# Mutating a nanobody against a Helicobacter DUF2147 protein

Target, a DUF2147 domain-containing protein from Helicobacter: MRFILFCLFLCIGFTKDISGYYLLPKNEKGIESIVRIFKHDQKYYAYGFASKDGKSAGLDIKNPDATLRNREVRGILFVWDLENQENSNKFFNGRIYNYADGKTYYLKGESIDDMLIFKASVDSKGLFGKTLKWKKMTDEEMRDFIDKDVYFDDVQLQLDKKRK

Starting nanobody (VHH), numbered sequentially along the chain: QVQLQESGGGLVQAGGSLRLSCAASGSTSRIVSMGWYRQAPGKQRELLASILRDGYTIYADSVKDRFTISRDNAKNTVYLQINSLKPEDTAVYYCNSNVRVRRLENKIYWGQGTQVTVSS

In silico complex, binder last:
Amino acid sequence: MRFILFCLFLCIGFTKDISGYYLLPKNEKGIESIVRIFKHDQKYYAYGFASKDGKSAGLDIKNPDATLRNREVRGILFVWDLENQENSNKFFNGRIYNYADGKTYYLKGESIDDMLIFKASVDSKGLFGKTLKWKKMTDEEMRDFIDKDVYFDDVQLQLDKKRK
Amino acid sequence: QVQLQESGGGLVQAGGSLRLSCAASGSTSRIVSMGWYRQAPGKQRELLASILRDGYTIYADSVKDRFTISRDNAKNTVYLQINSLKPEDTAVYYCNSNVRVRRLENKIYWGQGTQVTVSS
Repeated sequence: MRFILFCLFLCIGFTKDISGYYLLPKNEKGIESIVRIFKHDQKYYAYGFASKDGKSAGLDIKNPDATLRNREVRGILFVWDLENQENSNKFFNGRIYNYADGKTYYLKGESIDDMLIFKASVDSKGLFGKTLKWKKMTDEEMRDFIDKDVYFDDVQLQLDKKRK
Repeated sequence: QVQLQESGGGLVQAGGSLRLSCAASGSTSRIVSMGWYRQAPGKQRELLASILRDGYTIYADSVKDRFTISRDNAKNTVYLQINSLKPEDTAVYYCNSNVRVRRLENKIYWGQGTQVTVSS
């Protein structure tokens, strides 16, 4: 393909780490979550810790594990194992937990400018699901929220349990 | 109970550089993040940079090309490298520490500040 060389140069030269802070659209409970994506062992993970209007998501009462229902939603590692397709803007093989219904979905998507366009689906192929649009927050926009972030070692413990 | 001690301020010529230090002591095991702020006379205190426990950094747009925050975990110390200094950078520079003191509760501790004066 005559254009593969052009695309390879662009992909190699402009591949972007999606780590950072994102604003999610309102969920089923009306919450605009502020979440952090971070990279660990070449995969991406996310947790939420605040909301745009300061509303609390409360407790994880819908969790299928009854021993987890008394935990705060704040600080839950709710995206895990999301992989980047080699030097591209595409992501696949992730999982996403939705505290509003207690269910875990498959996650894939792509990065376009300051947006992450995800598909959260019941099937591993992404055929039956819905589109999520996460907007990357600038460092300036984070000024009023950075102090609400959580102690990272509490997130790391959750990540460690998933990697067994 | 975290105590913060800033150092490294002083008088510097425009175009010069300084490295500010902030040593944390006390109950430092649960620091969420540490940050650098400044306050010029008659102005509100403004965030310059913050570094999270795992090393992630954020910067104010006004300084992101000239300032660098870093950390030495062995010394419980954060640094602010401030380059290409301008007279408008003249201010008292403060360090803070955001500490998880109870489940879901953070408390912010401040240092005393260090003066930076940039002469033309």

All structures and effects on binding described here were predicted by computer, not measured in an experiment.

## Round 1: R53G

R53G, in the binder's CDR2, outperformed the starting design in silico. Arg53 had hydrogen-bonded to target Tyr151, formed a salt bridge with target Asp153 and rested against both, whereas glycine made no lasting contact. These losses did not explain the gain. The mutant became the parent.

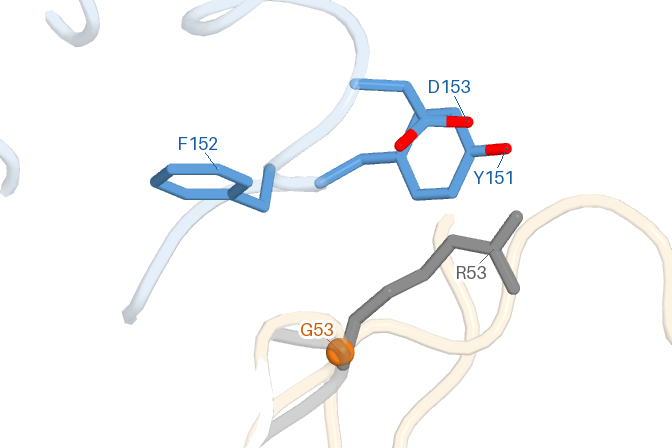
R53G beside target Tyr151, Phe152 and Asp153, with the old side chain in gray, the new one in orange and target residues in blue. These views use one predicted model apiece and draw its polar contacts as dashes; the text follows the consensus of the predictions, so the two can differ.

## Round 2: V32L

With V32L in CDR1, computed binding went down sharply. Val32 had nestled against target Asp149, Val150 and Tyr151, but the leucine mutant could not be placed reliably on the target. The site probably had no room for an extra carbon, and valine stayed.

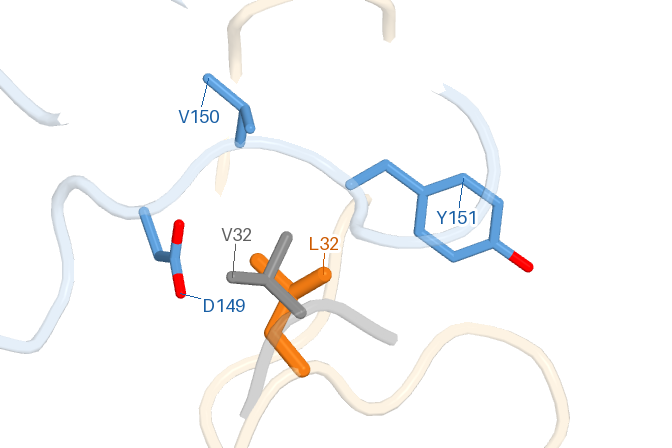
V32L with target Asp149, Val150 and Tyr151.

## Round 3: N98W

The CDR3 mutation N98W was predicted to be strongly deleterious. Asn98 had lain against target Asp147 and hydrogen-bonded to its backbone. Tryptophan gave no dependable binding arrangement, perhaps because its indole ring was too bulky, and was dropped.

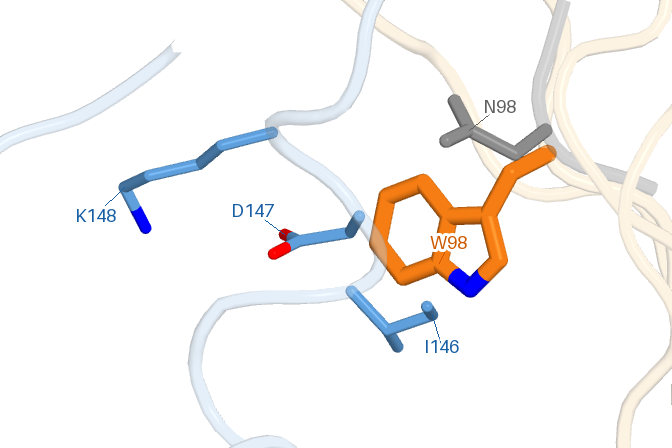
N98W near target Ile146, Asp147 and Lys148.

## Round 4: N98R

N98R underperformed the parent in silico and was set aside. Arginine still touched target Asp147 but lacked the backbone hydrogen bond. Despite the opposite charges, no salt bridge appeared, suggesting that the long side chain fitted poorly.

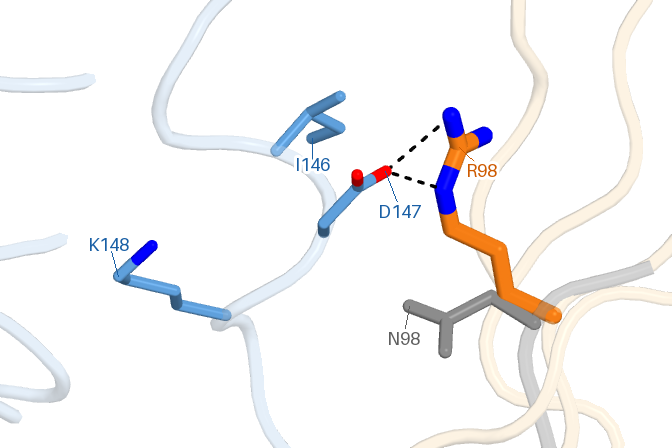
N98R alongside target Ile146, Asp147 and Lys148.

## Round 5: N98L

N98L was predicted to be neutral. Leucine lay against target Asp147 without the hydrogen bond, while binder Leu47 gained a contact with target Ile146 and binder Ile58 lost one. The hydrogen bond thus looked dispensable, making size the likelier problem for tryptophan and arginine. The parent kept Asn98.

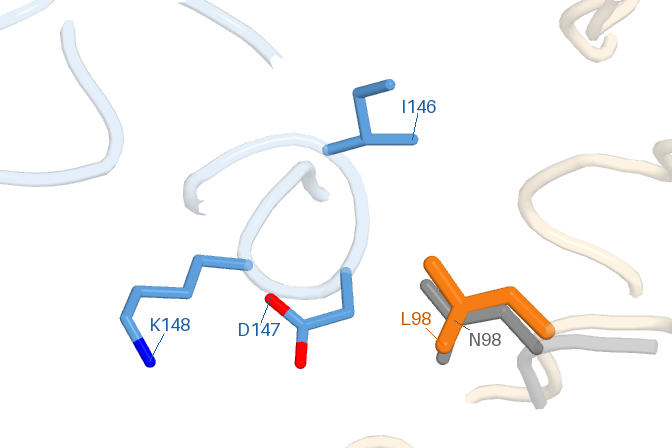
N98L with target Ile146, Asp147 and Lys148.

## Round 6: D54E

Predicted binding was far weaker with D54E in CDR2. Like aspartate, glutamate formed a salt bridge with target Arg36 and touched target Phe152, but binder Leu52 and Tyr56 both lost contact with Arg36. The added methylene may have disturbed the fit around that arginine. Asp54 was retained.

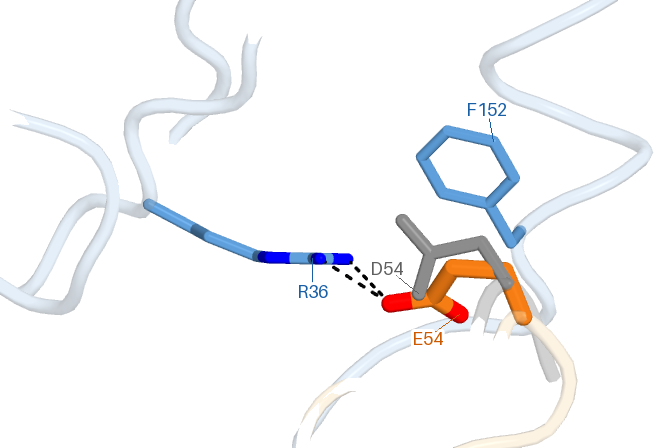
D54E beside target Arg36 and Phe152.

## Round 7: D54S

D54S was expected to reduce affinity greatly and was discarded. Serine removed the charge that had paired with target Arg36, and the modelled complex became uncertain. Together with D54E, this suggested that the position needed both a negative charge and aspartate's short reach.

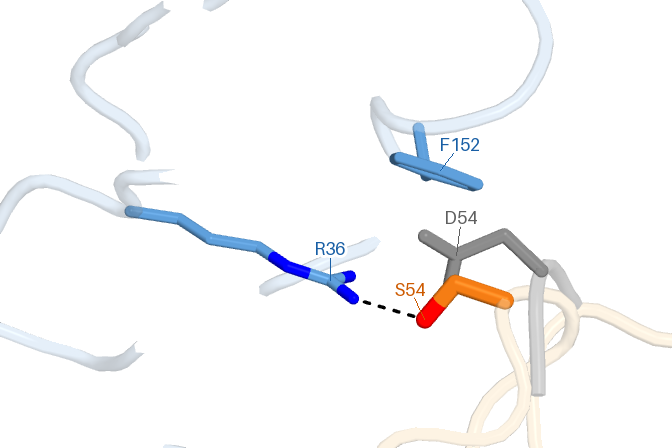
D54S with target Arg36 and Phe152.

## Round 8: I108D

Computed binding went up with I108D in CDR3. Ile108 had rested on target Asp147, and its replacement put a negative charge near that same acidic residue. Like charges ordinarily repel, so the contacts offered no explanation. I108D joined R53G in the parent.

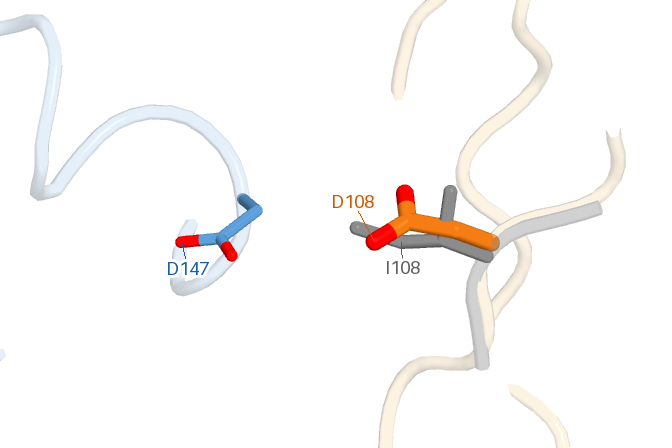
I108D next to target Asp147.

## Round 9: I58E

I58E, in CDR2, underperformed in silico by a wide margin. Ile58 had contacted target Asp139 and Ile146, whereas the mutant found no convincing placement. A carboxylate probably suited neither the acidic neighbor nor the hydrophobic one. Isoleucine remained.

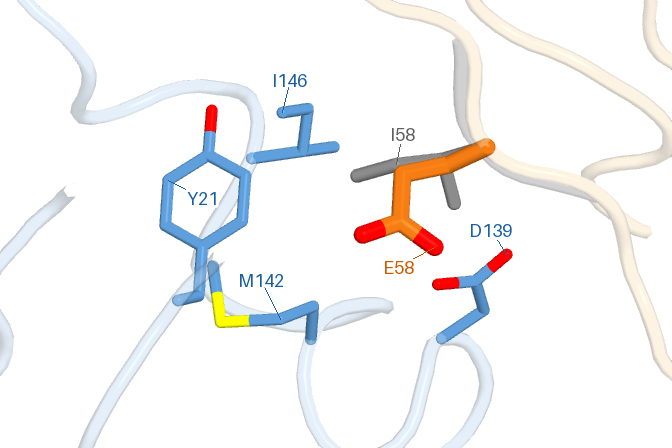
I58E, superimposed on the parent's pose, with target Tyr21, Asp139, Met142 and Ile146.

## Round 10: R100Q

R100Q in CDR3 was predicted to be beneficial and was carried forward. Arg100 had touched target Tyr151 and formed a salt bridge with target Asp154. Glutamine lay against target Val150 and Tyr151, hydrogen-bonding to the latter's backbone.

Binder Arg30 now paired with Asp154, and binder Arg103 and Leu104 gained contacts with target Arg74, although binder Leu52 lost touch with target Ile146. Removing the long arginine may have let its neighbors settle more favorably.

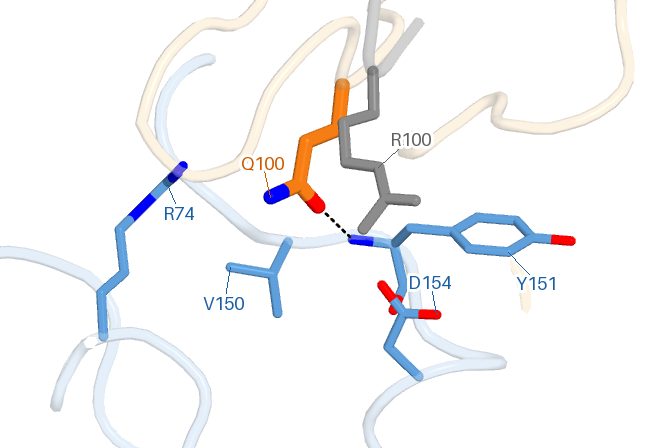
R100Q among target Arg74, Val150, Tyr151 and Asp154.

## Round 11: Q100A

Q100A left computed binding essentially unchanged. Alanine only grazed target Tyr151, giving up glutamine's hydrogen bond and its contact with target Val150, while binder Leu104 and Asn106 lost contacts with target Arg74. The previous gain therefore seemed to owe more to removing arginine than to adding glutamine. Gln100 stayed.

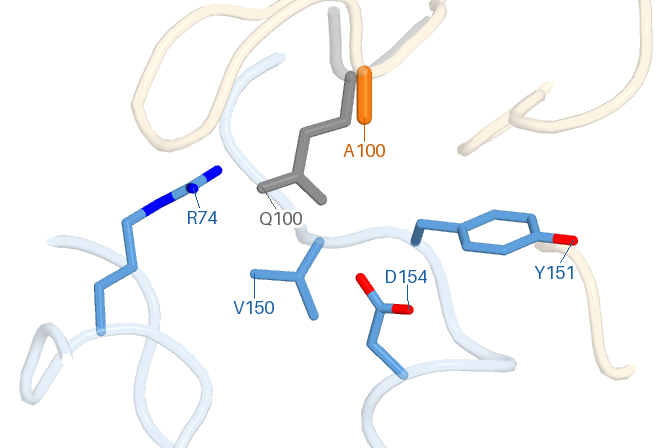
Q100A with target Arg74, Val150, Tyr151 and Asp154.

## Round 12: R30W

With R30W in CDR1, predicted binding was weaker. Tryptophan preserved the contact with target Tyr151 but could not replace the salt bridge to target Asp154, and binder Gln100 lost contact with target Val150. The charge pair probably mattered, and Arg30 was kept.

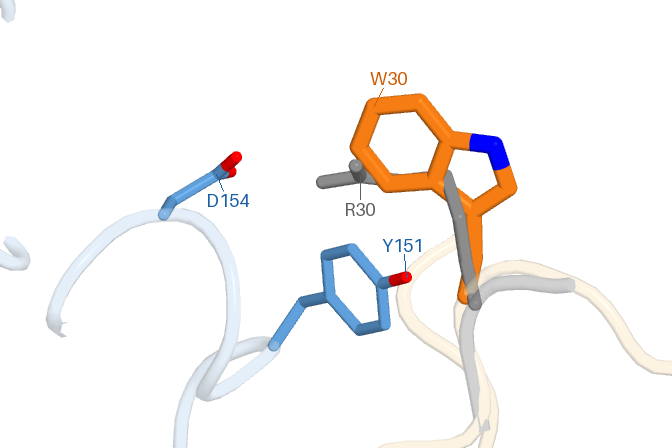
R30W near target Tyr151 and Asp154.

## Round 13: V32Y

V32Y was predicted to be highly deleterious and was not adopted. Valine's fit against target Asp149, Val150 and Tyr151 gave way to an unreliable complex. As with leucine, crowding was a plausible cause.

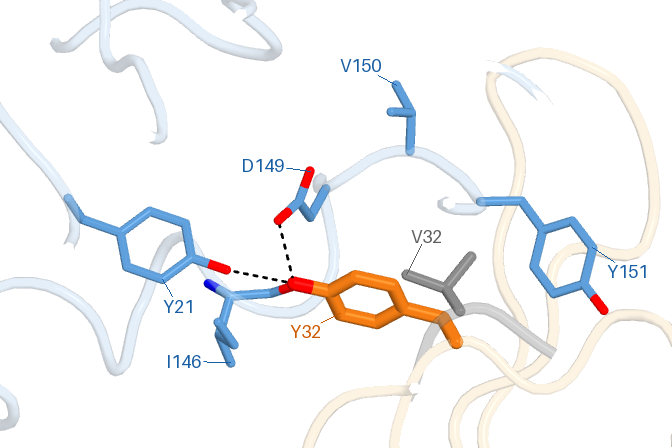
V32Y among target Tyr21, Ile146, Asp149, Val150 and Tyr151.

## Round 14: S29D

S29D, in CDR1, roughly matched the parent in silico. Both residues hydrogen-bonded to target Tyr151 through their own backbone, which likely made the side chain unimportant. The parent retained serine.

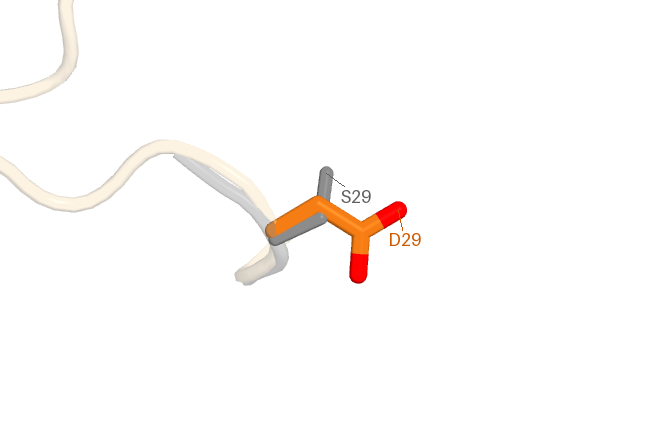
S29D, with no target residue near enough to be shown.

## Round 15: V32F

Computed binding went down steeply with V32F, so valine stayed. Where Val32 had fitted against target Asp149, Val150 and Tyr151, phenylalanine yielded no trustworthy arrangement. Since it lacks tyrosine's hydroxyl, bulk rather than polarity seemed the common problem.

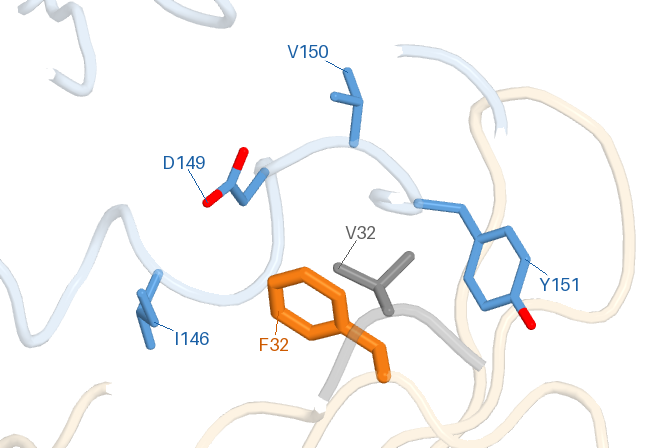
V32F beside target Ile146, Asp149, Val150 and Tyr151.

## The final design

The best design combined R53G, R100Q and I108D. It far outperformed the starting nanobody in silico, and its interface was modelled with confidence.

Final sequence: QVQLQESGGGLVQAGGSLRLSCAASGSTSRIVSMGWYRQAPGKQRELLASILGDGYTIYADSVKDRFTISRDNAKNTVYLQINSLKPEDTAVYYCNSNVQVRRLENKDYWGQGTQVTVSS

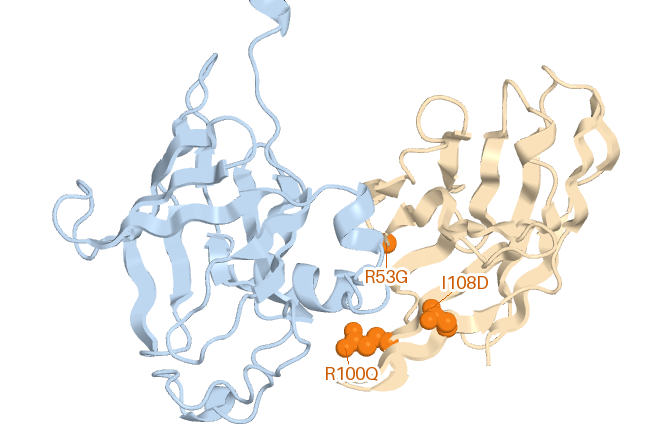
The whole final complex, with the target in pale blue, the binder in pale orange and side chains that differ from the start as orange spheres.

## What this target wants from a binder

The predictions favored a close fit along target residues Ile146 to Asp154 and around target Arg36. The most demanding binder positions tested were 32, 54 and 58. They called for a compact valine against target Asp149 to Tyr151, a short acidic aspartate paired with Arg36, and a hydrophobic isoleucine against target Tyr21, Asp139 and Ile146. Binder Leu52 and Tyr56 also contacted Arg36 but were never mutated.

Elsewhere on the binder, the predictions preferred arginine at 30, within reach of target Asp154, a moderately sized asparagine or leucine at 98, and glutamine or alanine over arginine at 100. Gly53 and Asp108 were favored for reasons the contacts left open, and position 29 accepted serine or aspartate.

The changes to avoid, by these predictions, were larger side chains at 32, tryptophan or arginine at 98, a longer or uncharged residue at 54, an acid at 58 and tryptophan at 30. Salt bridges alone were a poor guide to computed binding: R53G lost one and improved, while D54E kept one and fell far behind.